# Substitutions in a nanobody against a thioesterase domain-containing protein

The target is a thioesterase domain-containing protein from a marine sediment metagenome.

Target sequence: MEIEDYTEVHVRAEDVDFMSIVHFNEYLNYFDFGFVSITSKLNFNVFESVKNGIVFPVKKVEIEYANSAIFGDIIKVHSRLLKIGNTSMTFAHECYRKSDNVLLTKGVMVRLIMDMNTNKLIKITEFFKHLI

Starting nanobody, numbered sequentially along the chain: QVQLQESGGGLVQAGGSLRLSCTYSGQISSIYMMGWFRQAPGKERETVATIEIRHGIAQYADAVKGRFTISRDNAKDTVYLEMNSLKPEDTAVYYCASLSRISGGYFDQNWGQGTQVTVSS

Here is the predicted structure of the unmutated complex.
Amino acid sequence: MEIEDYTEVHVRAEDVDFMSIVHFNEYLNYFDFGFVSITSKLNFNVFESVKNGIVFPVKKVEIEYANSAIFGDIIKVHSRLLKIGNTSMTFAHECYRKSDNVLLTKGVMVRLIMDMNTNKLIKITEFFKHLI
Amino acid sequence: QVQLQESGGGLVQAGGSLRLSCTYSGQISSIYMMGWFRQAPGKERETVATIEIRHGIAQYADAVKGRFTISRDNAKDTVYLEMNSLKPEDTAVYYCASLSRISGGYFDQNWGQGTQVTVSS
Repeated sequence: MEIEDYTEVHVRAEDVDFMSIVHFNEYLNYFDFGFVSITSKLNFNVFESVKNGIVFPVKKVEIEYANSAIFGDIIKVHSRLLKIGNTSMTFAHECYRKSDNVLLTKGVMVRLIMDMNTNKLIKITEFFKHLI
Repeated sequence: QVQLQESGGGLVQAGGSLRLSCTYSGQISSIYMMGWFRQAPGKERETVATIEIRHGIAQYADAVKGRFTISRDNAKDTVYLEMNSLKPEDTAVYYCASLSRISGGYFDQNWGQGTQVTVSS
């Protein structure tokens, strides 16, 4: 069963650089919004996880840039759960311009599951047992 | 550190409306998300709505979808919860909370003291 989600982001003036296009690092924030959005499909919430001392630091990012976006564009962020490791989750994120469905960026993010108080990794089975 | 102040709670009849406000101050440049949470007597605190501060991306609990709206006014450093078509089961203490990014991909949370919402039948 495939777990995926969609969310929309409005490009802000603060998001663009001196070339009047979205600065490359802002796409990582857009991916992060995709992560926050897809957590509801995984039956957890970032606020509740942090309350319980659990965080999801990024271990690895791979990203490719295909086309530019500008202030005023609406970006559709498509997120998918690619795989579940022992103490990690891997997500695919793709950003499309809503007006014409052109691919802007795509990437893969690996997120750890970590106890923020002990700095120890948490097994996926223990994490989901706590939620379900 | 982030300081949060809720306001706007009160008593309202079923079917009525109420607007909660949460003003934030302190180290607000690091705030990533804000949220409204609620706790009814004898129940655990539950998520009502969250909003990403820079872009206004909102999420809602199923129980409030279509009735509640979370919004922000970055010029006033304030997040709102517009509550419409209120039901007695919406009776709870409502808390505002912030989630700030800190180094290493970690987050820091701050919570308000809460504001009572009571919906009479």

All structures and outcomes here are computed predictions, and none has been confirmed by experiment.

## Trial 1: leucine 99 to valine

The binder's Leu99, in CDR3, rests against target Val46, Phe47 and Val50. Is the valine variant predicted to bind worse than the starting design?

Result: Yes, far worse, so the starting design remains the running best. No reliable binding arrangement emerges. Valine is also hydrophobic, but may be too short to fill this nonpolar patch.

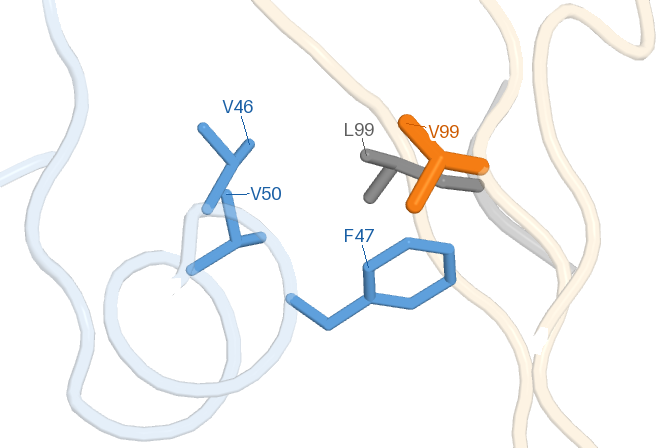
Leucine 99 to valine, with the old side chain in gray, the new one in orange and target Val46, Phe47 and Val50 in blue. In every panel, a dashed line is a polar contact in that particular model; the discussion ignores those that don't recur across predictions.

## Trial 2: glutamate 52 to arginine and arginine 54 to histidine

In the binder's CDR2, Glu52 lies against target Phe33, and Arg54 makes a backbone hydrogen bond to target Arg12. How does this double substitution stack up against the running best?

Result: It falls behind in predicted binding and is dropped. Its placement is uncertain, so contacts cannot explain the loss, and neither substitution can be blamed alone.

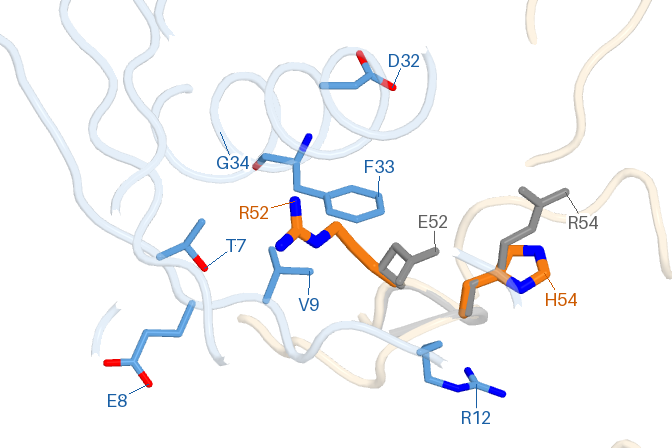
Glutamate 52 to arginine and arginine 54 to histidine, overlaid on the earlier pose near target Val9, Arg12 and Phe33.

## Trial 3: glutamine 59 to glutamate

The binder's Gln59, in CDR2, touches target Val36. With glutamate here, is binding expected to be tighter or looser than in the running best?

Result: Far looser, and glutamine stays. The complex cannot be modelled with confidence. Glutamate has nearly the same shape, which suggests that the cost is a negative charge beside a nonpolar surface.

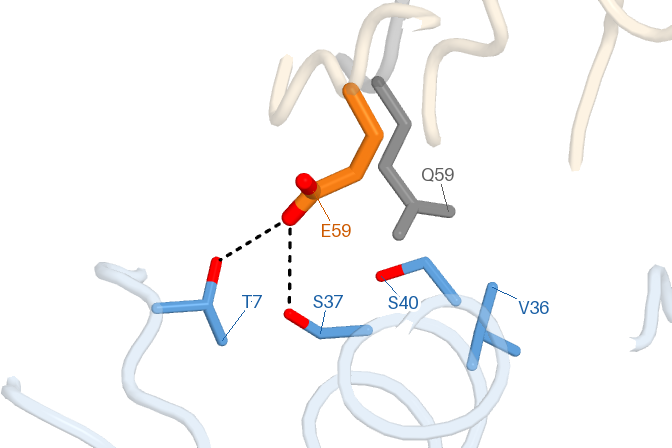
Glutamine 59 to glutamate, with target Val36, Ser37 and Ser40.

## Trial 4: arginine 54 to valine and leucine 99 to tryptophan

The backbone of binder Arg54 bonds to target Arg12, while binder Leu99 meets target Val46, Phe47 and Val50. How do these substitutions affect the thermodynamic favorability of binding?

Result: It is predicted to drop sharply, and both are discarded. There is no dependable pose to inspect. Tryptophan may crowd the space that leucine fills, but its effect cannot be separated from that of valine.

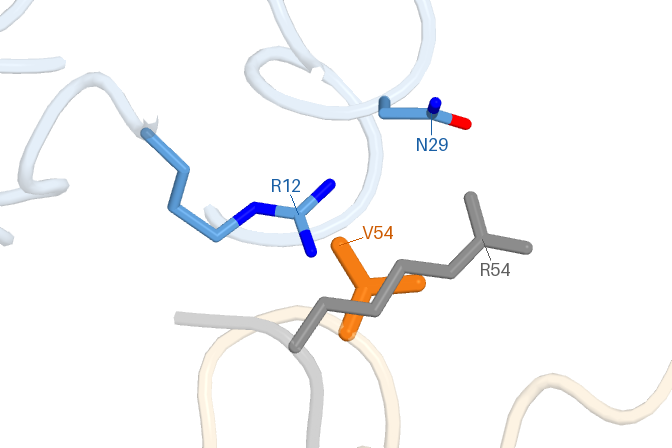
Arginine 54 to valine, with target Arg12 and Asn29.

## Trial 5: alanine 97 to leucine and tyrosine 106 to phenylalanine

In CDR3, binder Ala97 touches target Phe47. Binder Tyr106 contacts target Val55 and Met116 and hydrogen-bonds to target Asn119. Is this variant worse at binding than the running best?

Result: Yes, it is predicted to be much worse, and neither substitution is kept. Its pose is unresolved. Added bulk at position 97, the missing hydroxyl at 106, or both could be responsible.

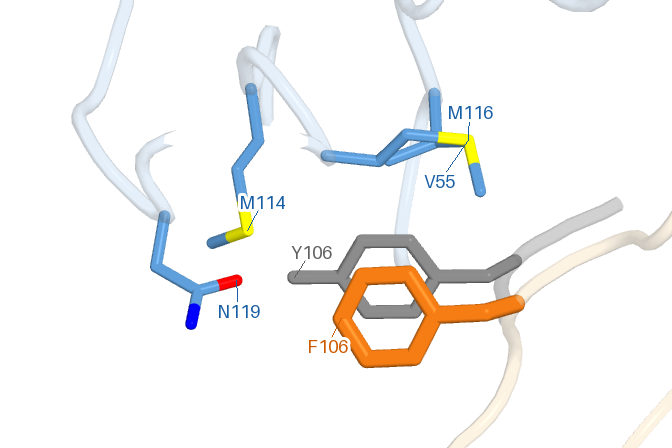
Tyrosine 106 to phenylalanine, with target Val55, Met116 and Asn119.

## Trial 6: serine 98 to proline

The binder's Ser98, in CDR3, only grazes target Phe47. How does the proline variant compare with the running best?

Result: It trails far behind in computed binding, so serine stays. No trustworthy pose is found. Proline restricts the backbone and removes an amide hydrogen, which may disturb how the neighboring binder residues Ala97 and Leu99 are presented.

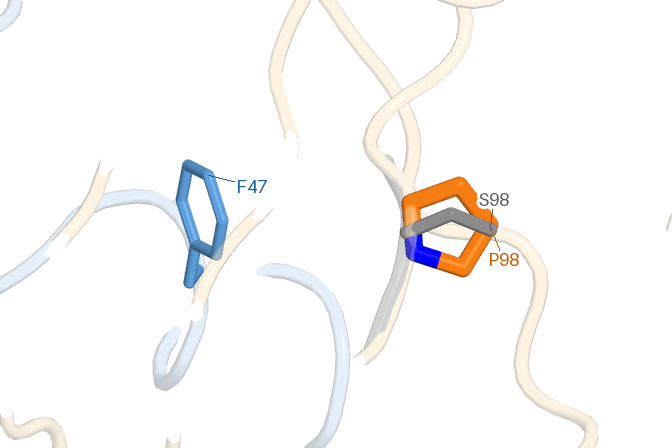
Serine 98 to proline, with target Phe47.

## Trial 7: tyrosine 32 to phenylalanine and aspartate 108 to serine

Binder Tyr32, in CDR1, hydrogen-bonds to target Asp32 and leans on target Phe33. Binder Asp108, in CDR3, has no lasting target contact. Does this variant bind more tightly or more loosely than the running best?

Result: More tightly, by prediction, and it becomes the running best. Binder Phe32 lies against target Asp32 and Phe33 without the hydrogen bond, and binder Ser108 brushes target Val50. Binder Met33 trades target Phe47 for Phe33, and binder Arg54 gains contact with target Glu14.

The ring may matter more than its hydroxyl, or removing a negative charge near a hydrophobic patch may help. Neither substitution is tested alone, so the credit belongs to the pair.

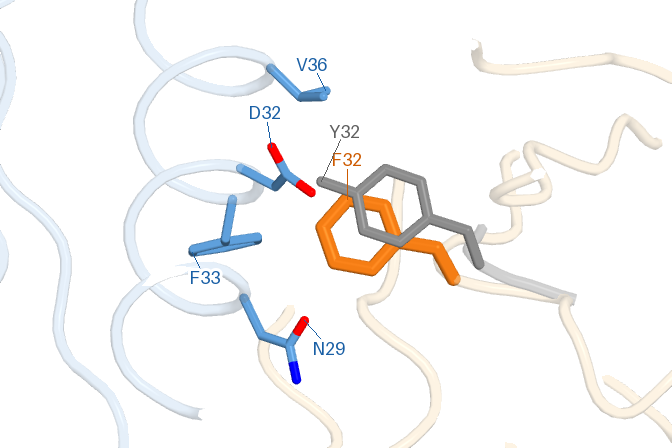
Tyrosine 32 to phenylalanine, with target Asn29, Asp32, Phe33 and Val36.

## Trial 8: serine 98 to arginine

Binder Ser98 still makes only glancing contact with target Phe47. Where does an arginine variant stand against the running best?

Result: Behind it in predicted binding, so serine is retained. Arginine also just skims target Phe47, but the binder shifts. Its Met33 leaves target Phe33 and Val36 for Phe47, and its Arg45 loses a salt bridge to target Glu48. As with proline, the harm seems indirect, arising from how other residues are positioned.

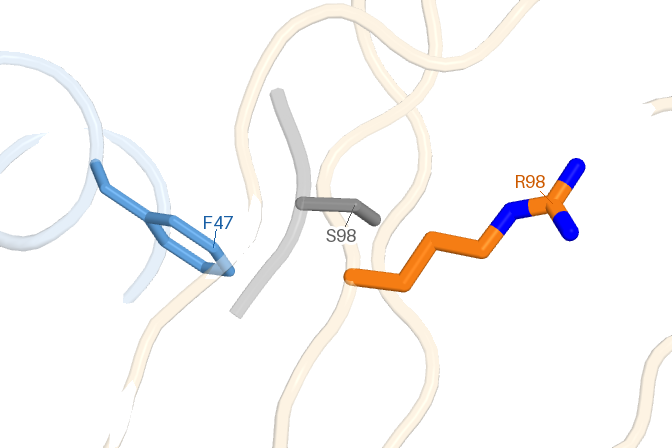
Serine 98 to arginine, with target Phe47.

## Trial 9: glutamine 109 to alanine

Binder Gln109, in CDR3, sits against target Val50 and Lys51. Is the alanine variant worse at binding than the running best?

Result: No, it is predicted to be far better, and it takes over as the running best. Alanine keeps only the contact with target Val50. The backbone of binder Gly105 gains a hydrogen bond to target Arg111, while binder Phe107 loses contact with target Phe35. A small nonpolar side chain plausibly suits the valine and lets the loop settle.

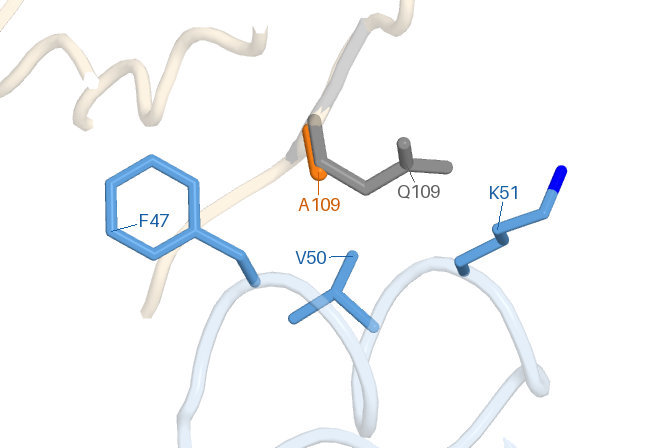
Glutamine 109 to alanine, with target Phe47, Val50 and Lys51.

## Trial 10: tyrosine 106 to aspartate

Binder Tyr106 now rests on target Val55 and Pro57. How does aspartate here measure up against the running best?

Result: Roughly level in predicted binding, and tyrosine stays. Aspartate keeps those contacts, touches target Phe56 and hydrogen-bonds to its backbone. That bond may offset the loss of the ring.

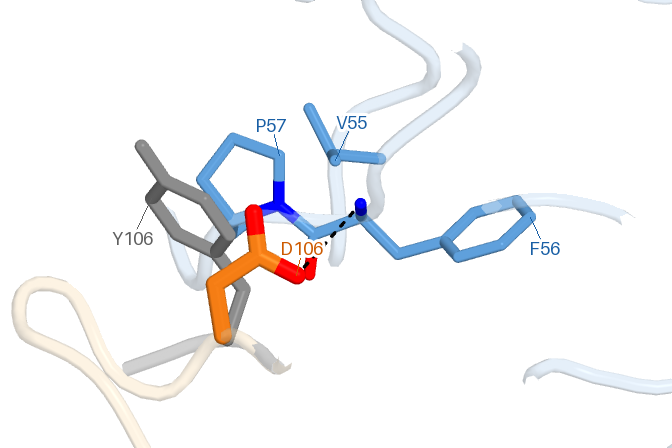
Tyrosine 106 to aspartate, with target Val55, Phe56 and Pro57.

## Trial 11: arginine 101 to leucine

Binder Arg101, in CDR3, forms a salt bridge with target Asp32 and both touches and hydrogen-bonds to target Asn29. Would leucine make binding tighter or looser than in the running best?

Result: Looser, as modelled, so arginine is kept. Leucine hardly reaches either residue, and the bond from binder Gly105 to target Arg111 disappears. This polar, acidic spot probably needs the charge and hydrogen-bond donors that leucine lacks.

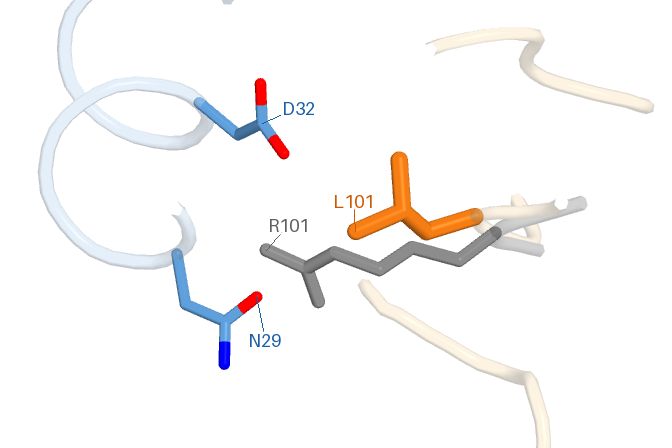
Arginine 101 to leucine, with target Asn29 and Asp32.

## Trial 12: phenylalanine 107 to asparagine

Binder Phe107, in CDR3, nestles against target Asp32, Val36 and Val46. What does asparagine do to the thermodynamic favorability of binding?

Result: The computed favorability falls steeply, and the running best is unchanged. Asparagine only brushes target Val46, Val50 and Val55, and binder Gly105 loses its bond to target Arg111. New contacts elsewhere, such as binder Tyr106 with target Met114, apparently cannot replace a large hydrophobic ring.

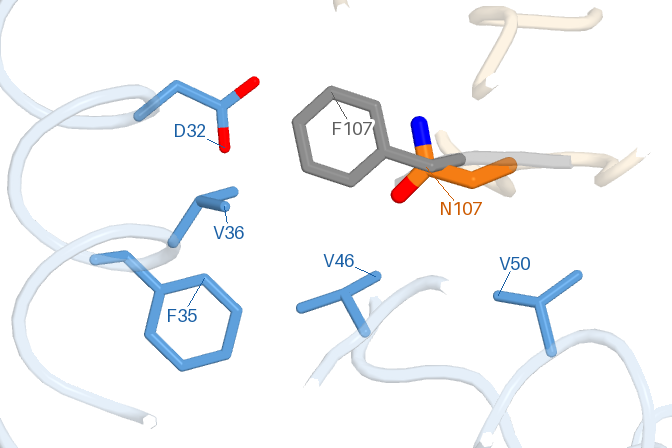
Phenylalanine 107 to asparagine, with target Asp32, Phe35, Val36, Val46 and Val50.

## Trial 13: alanine 97 to phenylalanine

The methyl group of binder Ala97 meets target Phe47. Does a phenylalanine variant bind worse than the running best?

Result: Yes, far worse in the prediction, and alanine remains. The variant has no credible placement. There is probably little room here, which would also fit the loss seen when leucine occupies this position in trial 5.

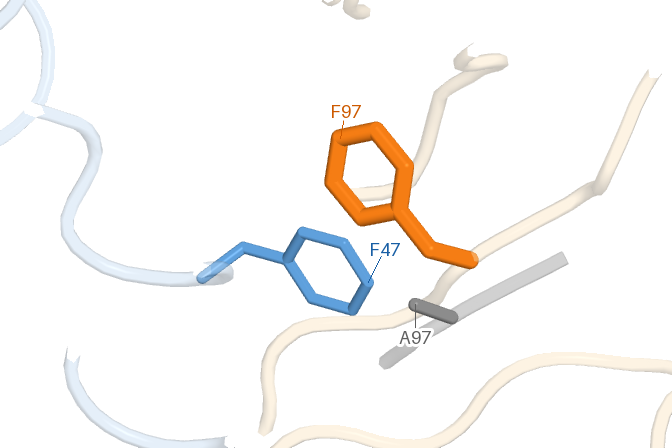
Alanine 97 to phenylalanine, with target Phe47.

## Trial 14: leucine 99 to glutamate

Binder Leu99 now contacts target Val36, Val46 and Phe47. How does the glutamate variant stack up against the running best?

Result: Far behind in expected binding, so leucine stays. The pose is too uncertain to show new contacts. Burying a charge among nonpolar side chains is likely costly, and together with the valine and tryptophan variants, this suggests that both size and hydrophobicity matter.

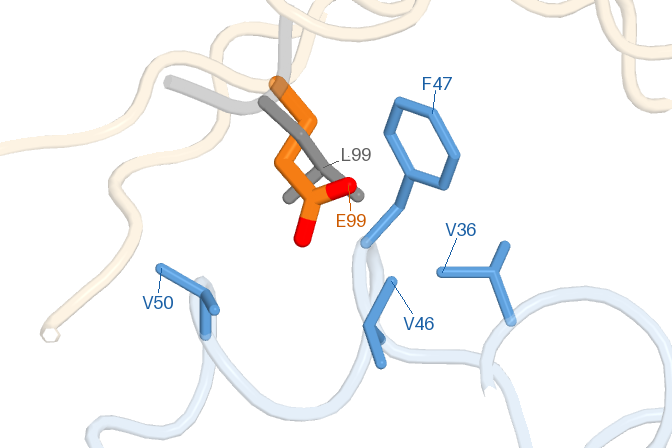
Leucine 99 to glutamate, with target Val36, Val46, Phe47 and Val50.

## Trial 15: phenylalanine 107 to serine

The ring of binder Phe107 lies against target Asp32, Val36 and Val46. Does the serine variant bind more tightly or more loosely than the running best?

Result: Much more loosely, according to the prediction, and it is set aside. Serine makes only faint contact with target Val50, Val55 and Met116, and binder Phe32 loses target Asp32 and Phe33. As with asparagine, a small polar side chain seems unable to fill the space the ring leaves.

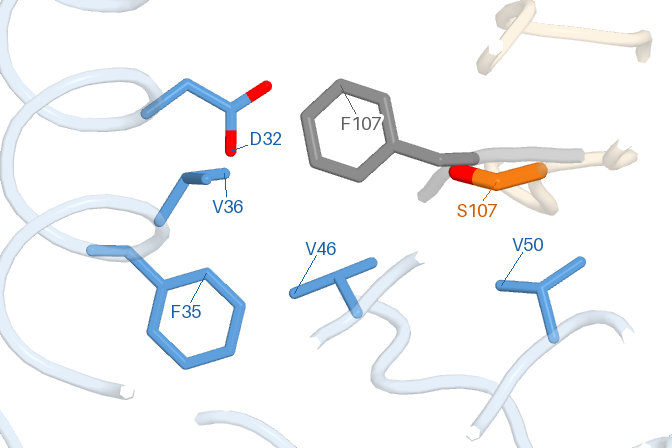
Phenylalanine 107 to serine, with target Asp32, Phe35, Val36, Val46 and Val50.

## The final design

The overall best carries tyrosine 32 to phenylalanine, aspartate 108 to serine and glutamine 109 to alanine. It is predicted to bind far better than the starting design, and its interface is modelled with confidence.

Final sequence: QVQLQESGGGLVQAGGSLRLSCTYSGQISSIFMMGWFRQAPGKERETVATIEIRHGIAQYADAVKGRFTISRDNAKDTVYLEMNSLKPEDTAVYYCASLSRISGGYFSANWGQGTQVTVSS

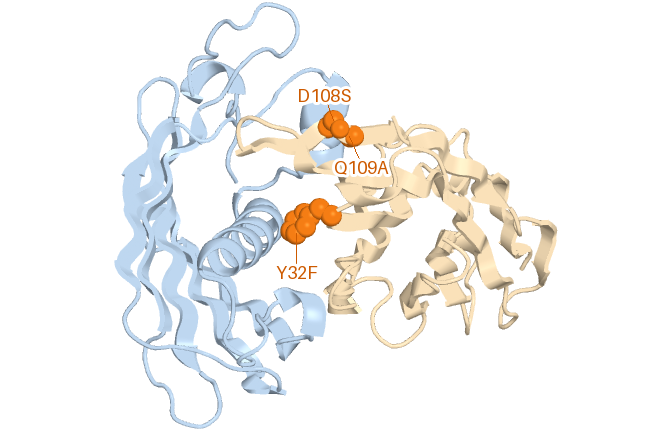
The final complex, with the target in pale blue, the binder in pale orange and the side chains that differ from the start as orange spheres.

## What this target wants from a binder

The predictions favor a CDR3 that closely fits the hydrophobic surface of target Val36, Val46, Phe47 and Val50. On the binder, that means leucine at 99, a large nonpolar ring at 107 and small alanines at 97 and 109. Alanine at 109 is the only substitution that improves predicted binding on its own.

Beside that surface, they favor binder Arg101 as a charged partner for target Asp32 and Asn29. Binder Phe32, which meets target Phe33, is favored together with binder Ser108. Binder position 106 is more tolerant, accepting tyrosine or aspartate.

The binder changes to avoid are bulk at 97, proline or arginine at 98, a shorter or charged residue at 99, leucine at 101, small polar residues at 107 and glutamate at 59. The predictions also favor keeping binder Glu52 and Arg54, although those are tested only in double substitutions.